Reading the interface of a minibinder for a DUF86 protein

Target, a DUF86 domain-containing protein from unclassified Candidatus Micrarchaeota: MKLDSPLFRLKHILERIEMIDLFMDCVSKKEFMENREKQEAVLRCFEIIGEAVNQLSKEFTKKHARVDWSNSVGLRIRAAHLYYSIDWNIVWDSYKNALPQFKQQIEKIIAEEENKT

Starting binder, a 94-residue minibinder: MTQKEIRKEFKKAIMKYGPLAKEALKFGDLAAYAFFHLILRYALKTLESKKPITKSQYRKFRKAVKEAEKVIENPNLTSEELLKKAKKLKKIFK

Predicted structure:
Amino acid sequence: MKLDSPLFRLKHILERIEMIDLFMDCVSKKEFMENREKQEAVLRCFEIIGEAVNQLSKEFTKKHARVDWSNSVGLRIRAAHLYYSIDWNIVWDSYKNALPQFKQQIEKIIAEEENKT
Amino acid sequence: MTQKEIRKEFKKAIMKYGPLAKEALKFGDLAAYAFFHLILRYALKTLESKKPITKSQYRKFRKAVKEAEKVIENPNLTSEELLKKAKKLKKIFK
């Protein structure tokens, strides 16, 4: 598999999502809001996810248009951090309410791409 | 071993692996951070319960420490290998 292929980038995205799930296992919102180290770890993962999504080709994102790539959790966090100080409530909401659905979408695409002959 | 001795082992692991997790995050090694974070969280939550630590909890802890020592002894592990080991730790702690 090519290091810069769409499949490689998706697997890289999935790894970062899995790291977030590991960091945040059994973590309450109160704990997250009070823990600078955990905030930084999660934010860094989202920024990496956003950059990886940003580097997907237009051909690939058009092929998988059922995913709203431009409004994906990683790109929203990356864009917000670029222009504003971070609102940790938005990061928490992205983790809690958006990331699980995005993860499922990524897993489905990986399975589809790996099943091609 | 007594509960006092077992709790001392948990505290020693927190003191050893805490700085390793902080260093990993500082240098952007998120897979290593995830790995050591799991051990730290398990040890901290176990101590916070104030209940006697069970044989099962202690056995899981000792397995995790053995995995951590292998990671420390092998500085050339890739992020993919470390993430795989972190997933193994999560299963051990279930």
């Amino acid at each position: 598999m090519k290091l810069d292929s769409p499949l490689f980038r998706l697997k890289h995205i999935l790894e970062r999502i899995e790291m977030i799930d590991l960091f945040m296992d059994c973590v309450s919102k109160k704990e997250f809001m009070e823990n600078r180290e955990k905030q930084e770890a999660v934010l860094r993962c989202f920024e990496i996810i956003g950059e990886a999504v940003n580097q997907l080709s237009k051909e690939f994102t058009k092929k998988h248009a059922r995913v709203d790539w431009s409004n994906s959790v990683g790109l929203r966090i990356r864009a917000a951090h670029l222009y504003y100080s971070i609102d940790w409530n938005i990061v928490w909401d992205s983790y809690k309410n958006a990331l699980p659905q995005f993860k499922q979408q990524i897993e489905k695409i990986i399975a589809e791409e790996e099943n091609k002959t | 071993m007594t509960q006092k001795e077992i709790r001392k082992e948990f505290k020693k692991a927190i003191m050893k692996y805490g700085p390793l997790a902080k260093e990993a995050l500082k240098f952007g090694d998120l897979a290593a951070y995830a790995f050591f974070h799991l051990i730290l969280r398990y040890a901290l939550k176990t101590l916070e319960s104030k209940k006697p630590i069970t044989k099962s909890q202690y056995r899981k802890f000792r397995k995790a420490v053995k995995e951590a020592e292998k990671v420390i002894e092998n500085p050339n592990l890739t992020s993919e290998e470390l993430l795989k080991k972190a997933k193994k730790l999560k299963k051990i702690f279930k």

The target site is mostly helical. It combines nonpolar side chains (Met19, Leu22, Phe23, Ala41), acids (Glu15, Glu18, Glu31, Glu37), bases (Lys38, Arg44) and a loop from Asp25 to Val27. From here on, target residues are marked as such, and all others are the binder's. Structures and binding effects alike are computed, not measured, and may be mistaken.

How would you categorise Leu25 to Tyr, Leu30 to Pro and Glu80 to Lys together: affinity-enhancing, reducing or neutral?

Prediction: Strongly affinity-reducing. No reliable complex emerges. Originally, Leu25 rests against target Glu37 and Ala41, and Leu30 against target Phe23 and Arg44. Proline may disturb helix 2, though the edits cannot be judged separately.

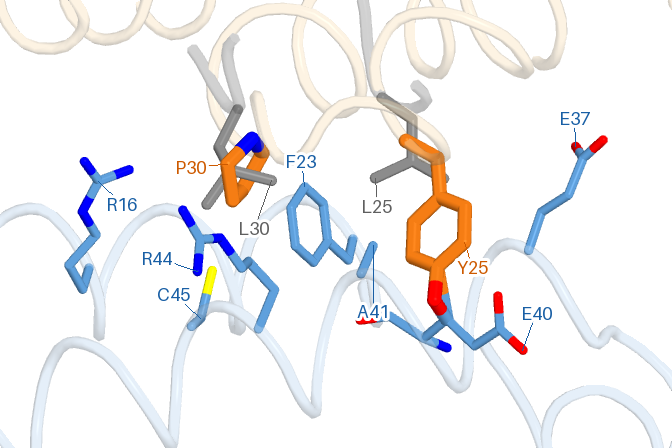
Leu30 to Pro and Leu25 to Tyr near target Phe23, Glu37 and Arg44, with old side chains gray, new ones orange and target residues blue. Dashes in these pictures mark polar contacts in a single prediction; the description keeps to bonds found in a majority of the models.

Hypothetically, would Ala31 to Arg, Ala34 to Asp and Arg41 to Lys make binding worse or better?

Prediction: Much worse, with no dependable placement. Ala34 normally nestles against target Leu22 and Phe23, where burying an acid is probably costly. Either companion edit could also contribute.

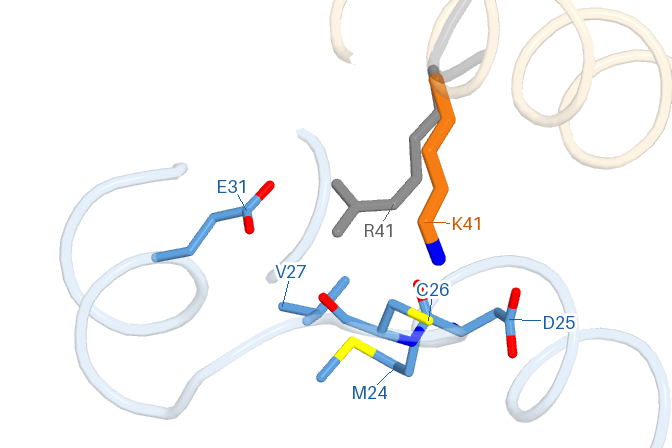
Arg41 to Lys, overlaid on the earlier pose, near target Cys26 and Glu31.

Would the Leu30 to Gln variant bind less well than the best design so far?

Prediction: Yes, far less well. This single helix 2 edit leaves the docking uncertain. Leucine's packing against target Phe23 and Arg44 seems hard to replace with a polar amide.

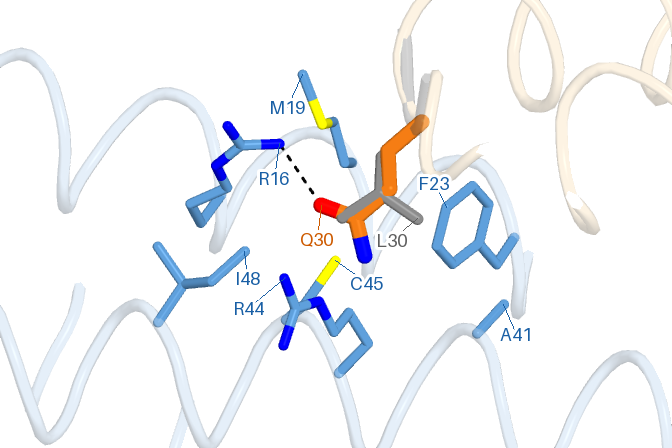
Leu30 to Gln near target Phe23 and Arg44.

If a variant carried Lys22 to Arg, Phe27 to Glu and Ala31 to Met, would it lose grip?

Prediction: Yes, its grip would loosen greatly. No convincing complex forms. The original residues only graze target Glu37, Arg44 and Met19, respectively, so their contacts do not explain the loss.

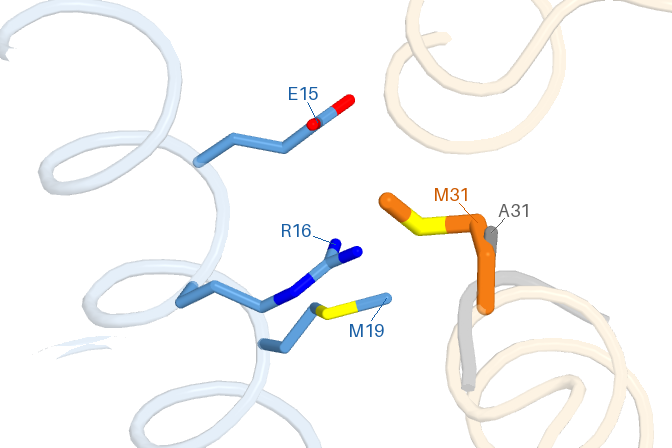
Ala31 to Met near target Glu15, Arg16 and Met19.

Does combining Leu38 to Val, Arg41 to Lys and Lys87 to Pro favour binding or disfavour it?

Prediction: Strongly disfavours it, and the pose is unresolved. Leu38 originally touches target Leu22, while Arg41 and Lys87 form salt bridges with target Glu31 and Glu18. Proline removes the charge at 87 and could kink helix 4, but its share is unknown.

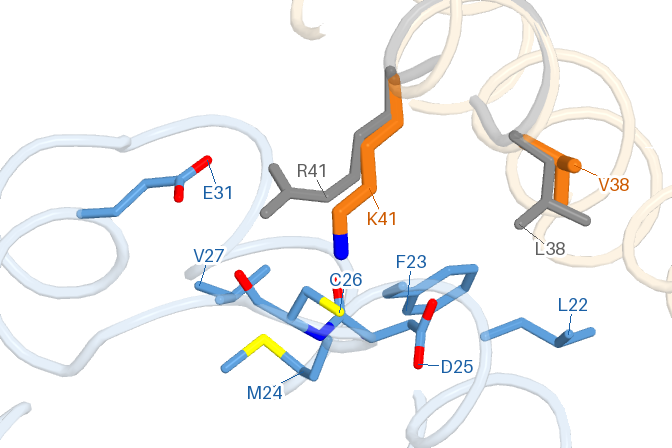
Arg41 to Lys and Leu38 to Val, overlaid on the earlier pose, near target Leu22, Cys26 and Glu31.

Is Lys45 to Ala affinity-enhancing, reducing or neutral?

Prediction: Affinity-neutral. This helix 2 lysine only brushes target Cys26, and alanine makes no lasting contact, so little appears to be at stake.

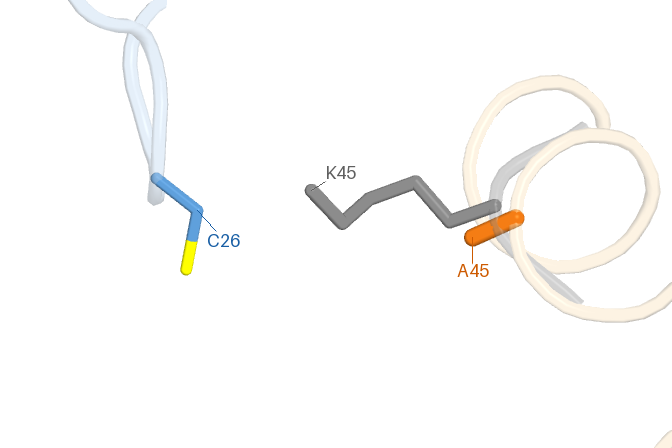
Lys45 to Ala beside target Cys26.

Hypothetically, would Tyr33 to Phe make binding worse or better?

Prediction: Neither. The hydrogen bond to target Glu37 goes, but the ring still lies against target Phe23, Glu37 and Ala41. It seems to matter more than the hydroxyl. The starting binder remains the best design so far.

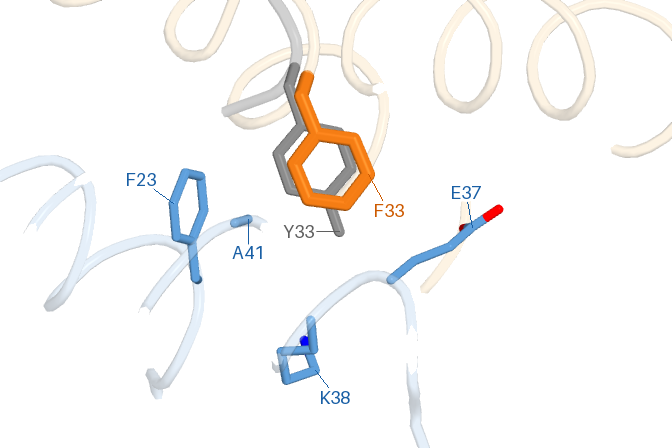
Tyr33 to Phe among target Phe23, Glu37 and Ala41.

Would a variant with His37 to Asn, Arg41 to Asn and Glu48 to Lys bind less well than the best design so far?

Prediction: No, it would bind far better. All three sit in helix 2. Asn37 keeps histidine's contact with target Phe23 and hydrogen bond to target Lys38. Arg41 bonds to target Glu31 and the Cys26 backbone, but crowds the like charge of target Lys38. Asn41 instead hydrogen-bonds to that lysine and to the backbone of target Phe23 and Asp25. Lys48, replacing an unengaged acid, takes over the bridge to target Glu31. Better charge matching plausibly helps, though no edit is isolated. All three carry forward.

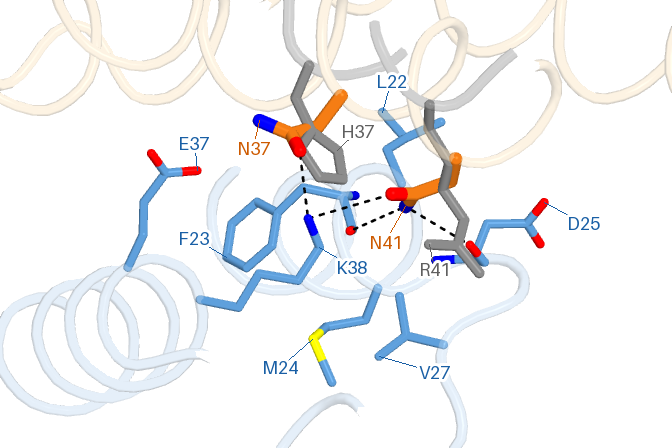
Arg41 to Asn and His37 to Asn near target Phe23, Asp25 and Lys38.

If the Tyr42 to Arg variant were made, would it lose grip?

Prediction: No, its grip would tighten. Tyrosine has no persistent partner, whereas arginine reaches from helix 2 to form a salt bridge with target Asp25 and lie against target Cys26. A long cation seems to suit this loop, and Arg42 joins the best design so far.

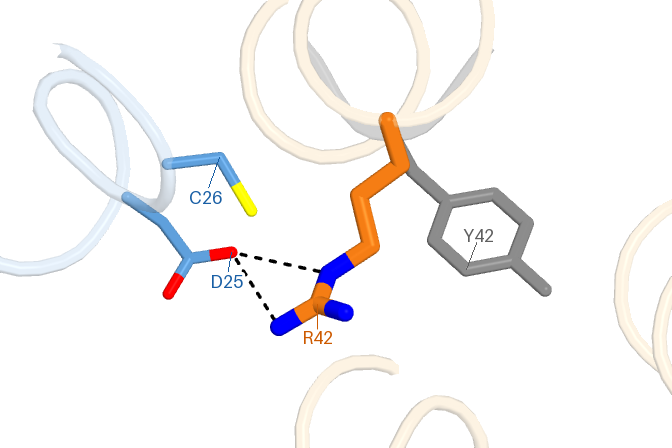
Tyr42 to Arg beside target Asp25 and Cys26.

Does Phe93 to Leu favour binding or disfavour it?

Prediction: Neither, it seems. In helix 4, neither side chain steadily meets the target. Leu38 picks up a contact with target Leu22, to no evident benefit, and Phe93 stays.

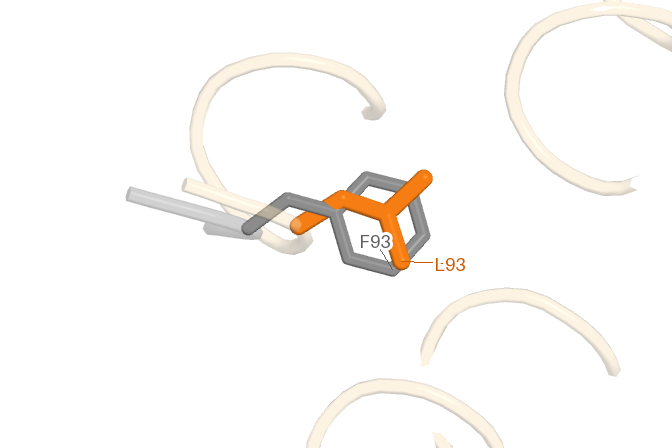
Phe93 to Leu, with no target residue near enough to draw.

How would you categorise Met15 to Ala, Lys55 to Glu and Leu83 to Phe together?

Prediction: Affinity-reducing. Positions 15 and 55 make no regular target contact. In helix 4, Leu83 touches target Glu15 and Met19, and phenylalanine adds target Glu18 and Leu22. However, Ala34 loses target Met19 and Asn37 stops packing against target Phe23, suggesting that the ring shifts the fit.

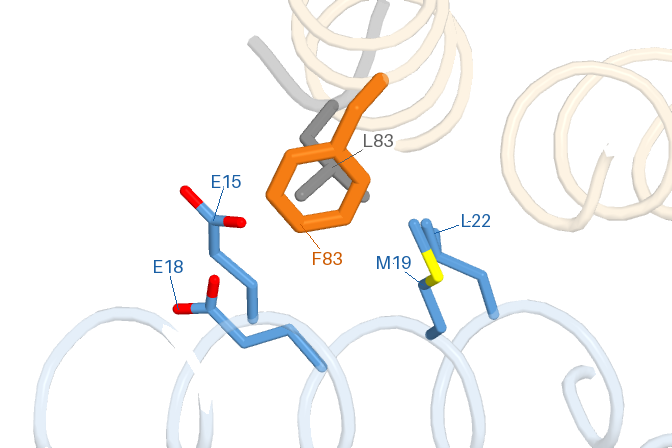
Leu83 to Phe near target Glu15, Glu18, Met19 and Leu22.

Hypothetically, would Leu25 to His, Leu30 to Gln and Leu83 to Phe make binding worse or better?

Prediction: Much worse. His25, in helix 1, gains a hydrogen bond to target Glu40 but loses leucine's backbone bond to target Arg44. Gln30 leaves target Arg44 and Cys45 for Met19, and Phe83 again spreads wider. Given its earlier result alone, Gln30 is a likely contributor.

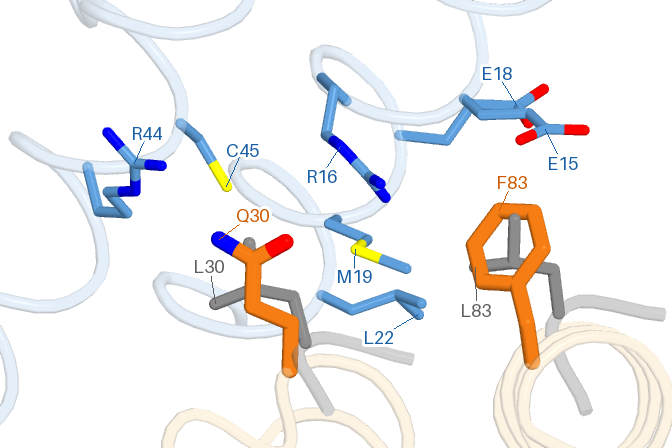
Leu30 to Gln and Leu83 to Phe near target Met19, Leu22 and Arg44.

Would a variant with Leu25 to Glu, Asn41 to Tyr and Leu83 to Ile bind less well than the best design so far?

Prediction: Yes, far less well. Glu25 puts an acid beside target Glu37. Tyr41 trades asparagine's hydrogen bonds for contact with target Val27, while Ile83 keeps leucine's partners. Repulsion and lost bonds are both plausible causes.

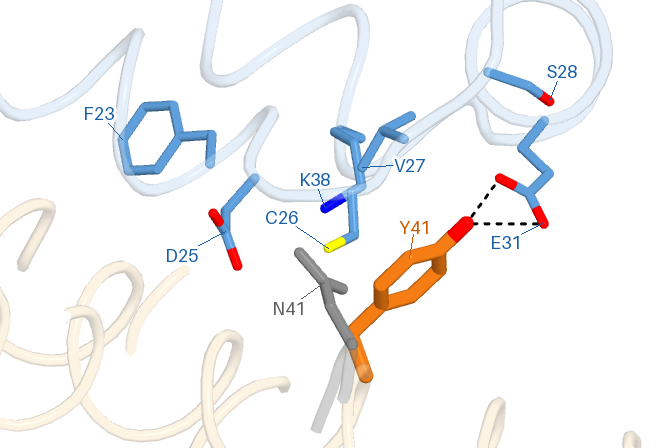
Asn41 to Tyr near target Phe23, Asp25, Val27 and Lys38.

If a variant carried Leu30 to Arg, Ala34 to Leu and Arg42 to Asp, would it lose grip?

Prediction: Yes, its grip would loosen sharply. No trustworthy pose remains. Arg30 might repel target Arg44, Leu34 might crowd target Met19 and Phe23, and Asp42 replaces the cation paired with target Asp25.

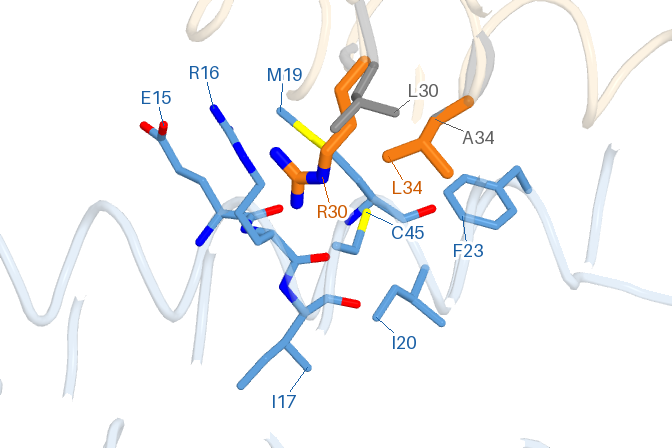
Leu30 to Arg and Ala34 to Leu, overlaid on the earlier pose, near target Arg16, Met19 and Phe23.

Does Leu30 to Gln, now made alone in the best design so far, favour binding or disfavour it?

Prediction: Strongly disfavours it. This time the binder docks, with glutamine touching target Met19 and hydrogen-bonding to target Arg16. That apparently cannot replace leucine's packing against target Arg44 and Cys45. Lys90 also loses its bridge to target Asp25.

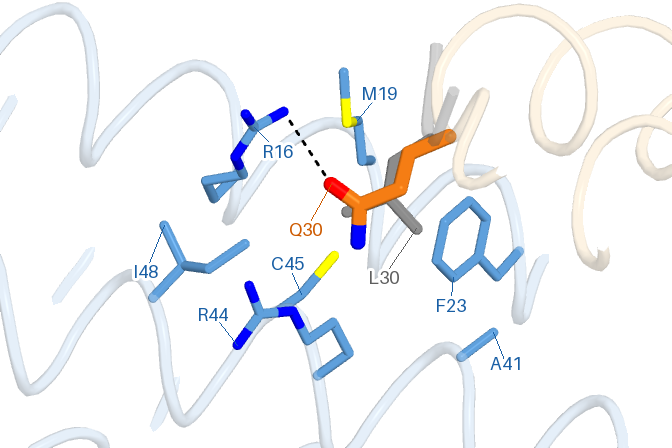
Leu30 to Gln near target Arg16, Met19, Arg44 and Cys45.

How would you categorise Ala31 to Asp, Arg42 to Leu and Lys90 to Tyr together?

Prediction: Strongly affinity-reducing, with no settled complex. Both cations that pair with target Asp25 disappear, and an acid arrives near target Met19. Either could be responsible.

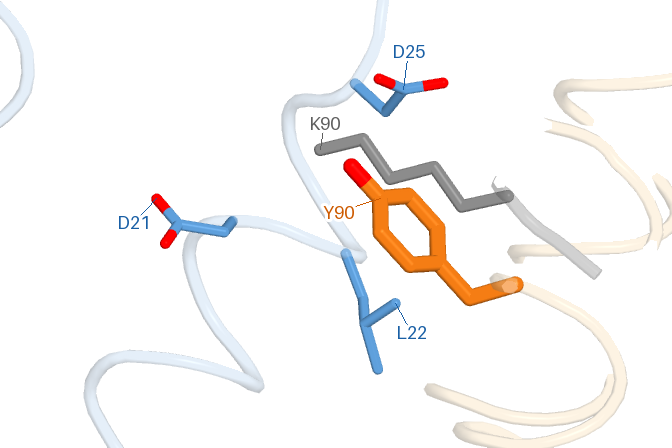
Lys90 to Tyr near target Asp21, Leu22 and Asp25.

Hypothetically, would Leu83 to Phe alone make binding worse or better?

Prediction: Worse. The ring again reaches target Glu18 and Leu22, while Ala34, Asn37 and Leu30 lose packing against target Met19, Phe23 and Cys45, respectively, despite new contacts nearby. This edit suffices to explain the earlier result with Ala15 and Glu55. Extra bulk seems to disturb how helix 2 sits.

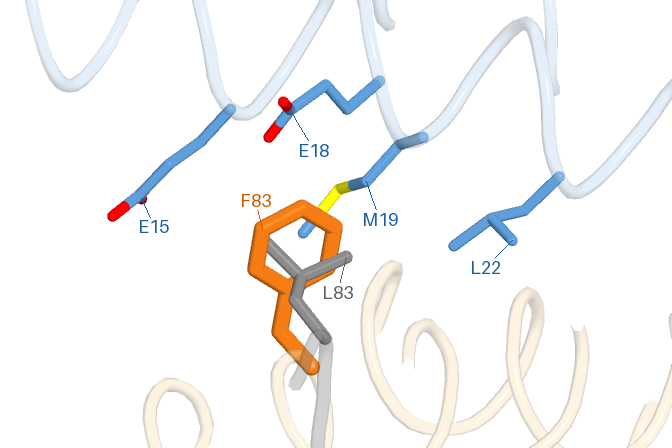
Leu83 to Phe facing target Glu15, Glu18, Met19 and Leu22.

Would a variant with Lys45 to Arg, Glu80 to Asp and Leu83 to Val bind less well than the best design so far?

Prediction: No, about as well. Arg45 adds a salt bridge to target Glu31 and a hydrogen bond to the target Cys26 backbone. Asp80 sits near the like charge of target Glu15, which Val83 no longer touches, though it keeps target Met19. These effects may cancel or simply be small. None of the edits is kept.

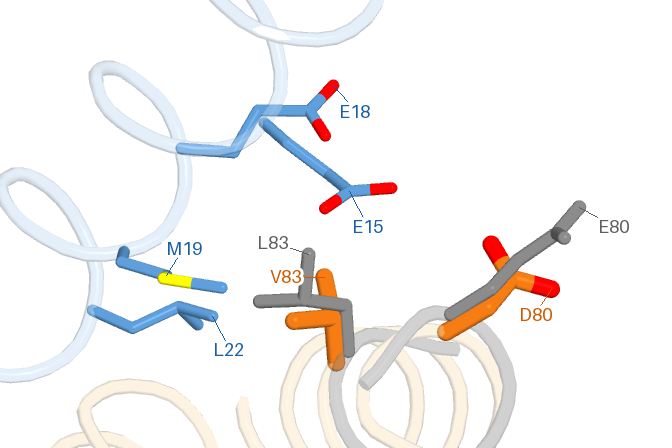
Leu83 to Val and Glu80 to Asp near target Glu15 and Met19.

The best design overall carries His37 to Asn, Arg41 to Asn, Tyr42 to Arg and Glu48 to Lys. It has a confidently modelled interface and is predicted to bind far better than the start.

Final binder: MTQKEIRKEFKKAIMKYGPLAKEALKFGDLAAYAFFNLILNRALKTLKSKKPITKSQYRKFRKAVKEAEKVIENPNLTSEELLKKAKKLKKIFK

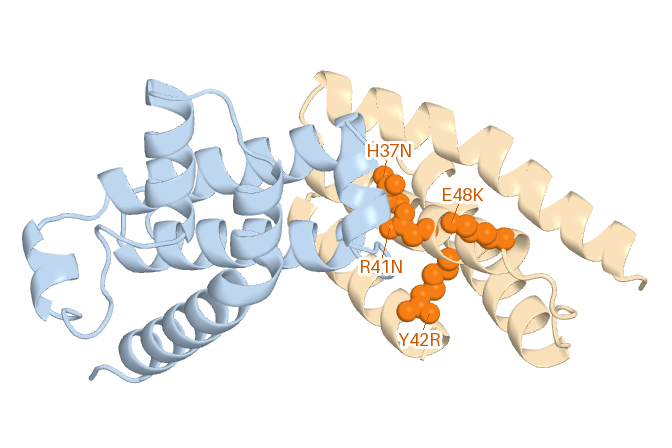
The whole final complex, with the target pale blue, the binder pale orange and side chains that differ from the start as orange spheres.

For this target, the predictions favour a nonpolar centre: leucine at 30 against target Arg44 and Cys45, and an aromatic ring at 33 against target Phe23 and Ala41. Leu25 and the small Ala34 look worth keeping, though they are only changed in combinations. Position 83 suits a modest aliphatic side chain over target Met19.

Around that centre, they favour neutral hydrogen-bonding residues at 37 and 41 beside target Lys38, and cations facing the acids: Arg42 and Lys90 at target Asp25, Lys48 at target Glu31, and Lys87 at target Glu18. Of these, only Arg42 is tested alone. The clearest things to avoid are glutamine at 30 and phenylalanine at 83. Helical prolines, buried acids and like charges across the interface are also suspect.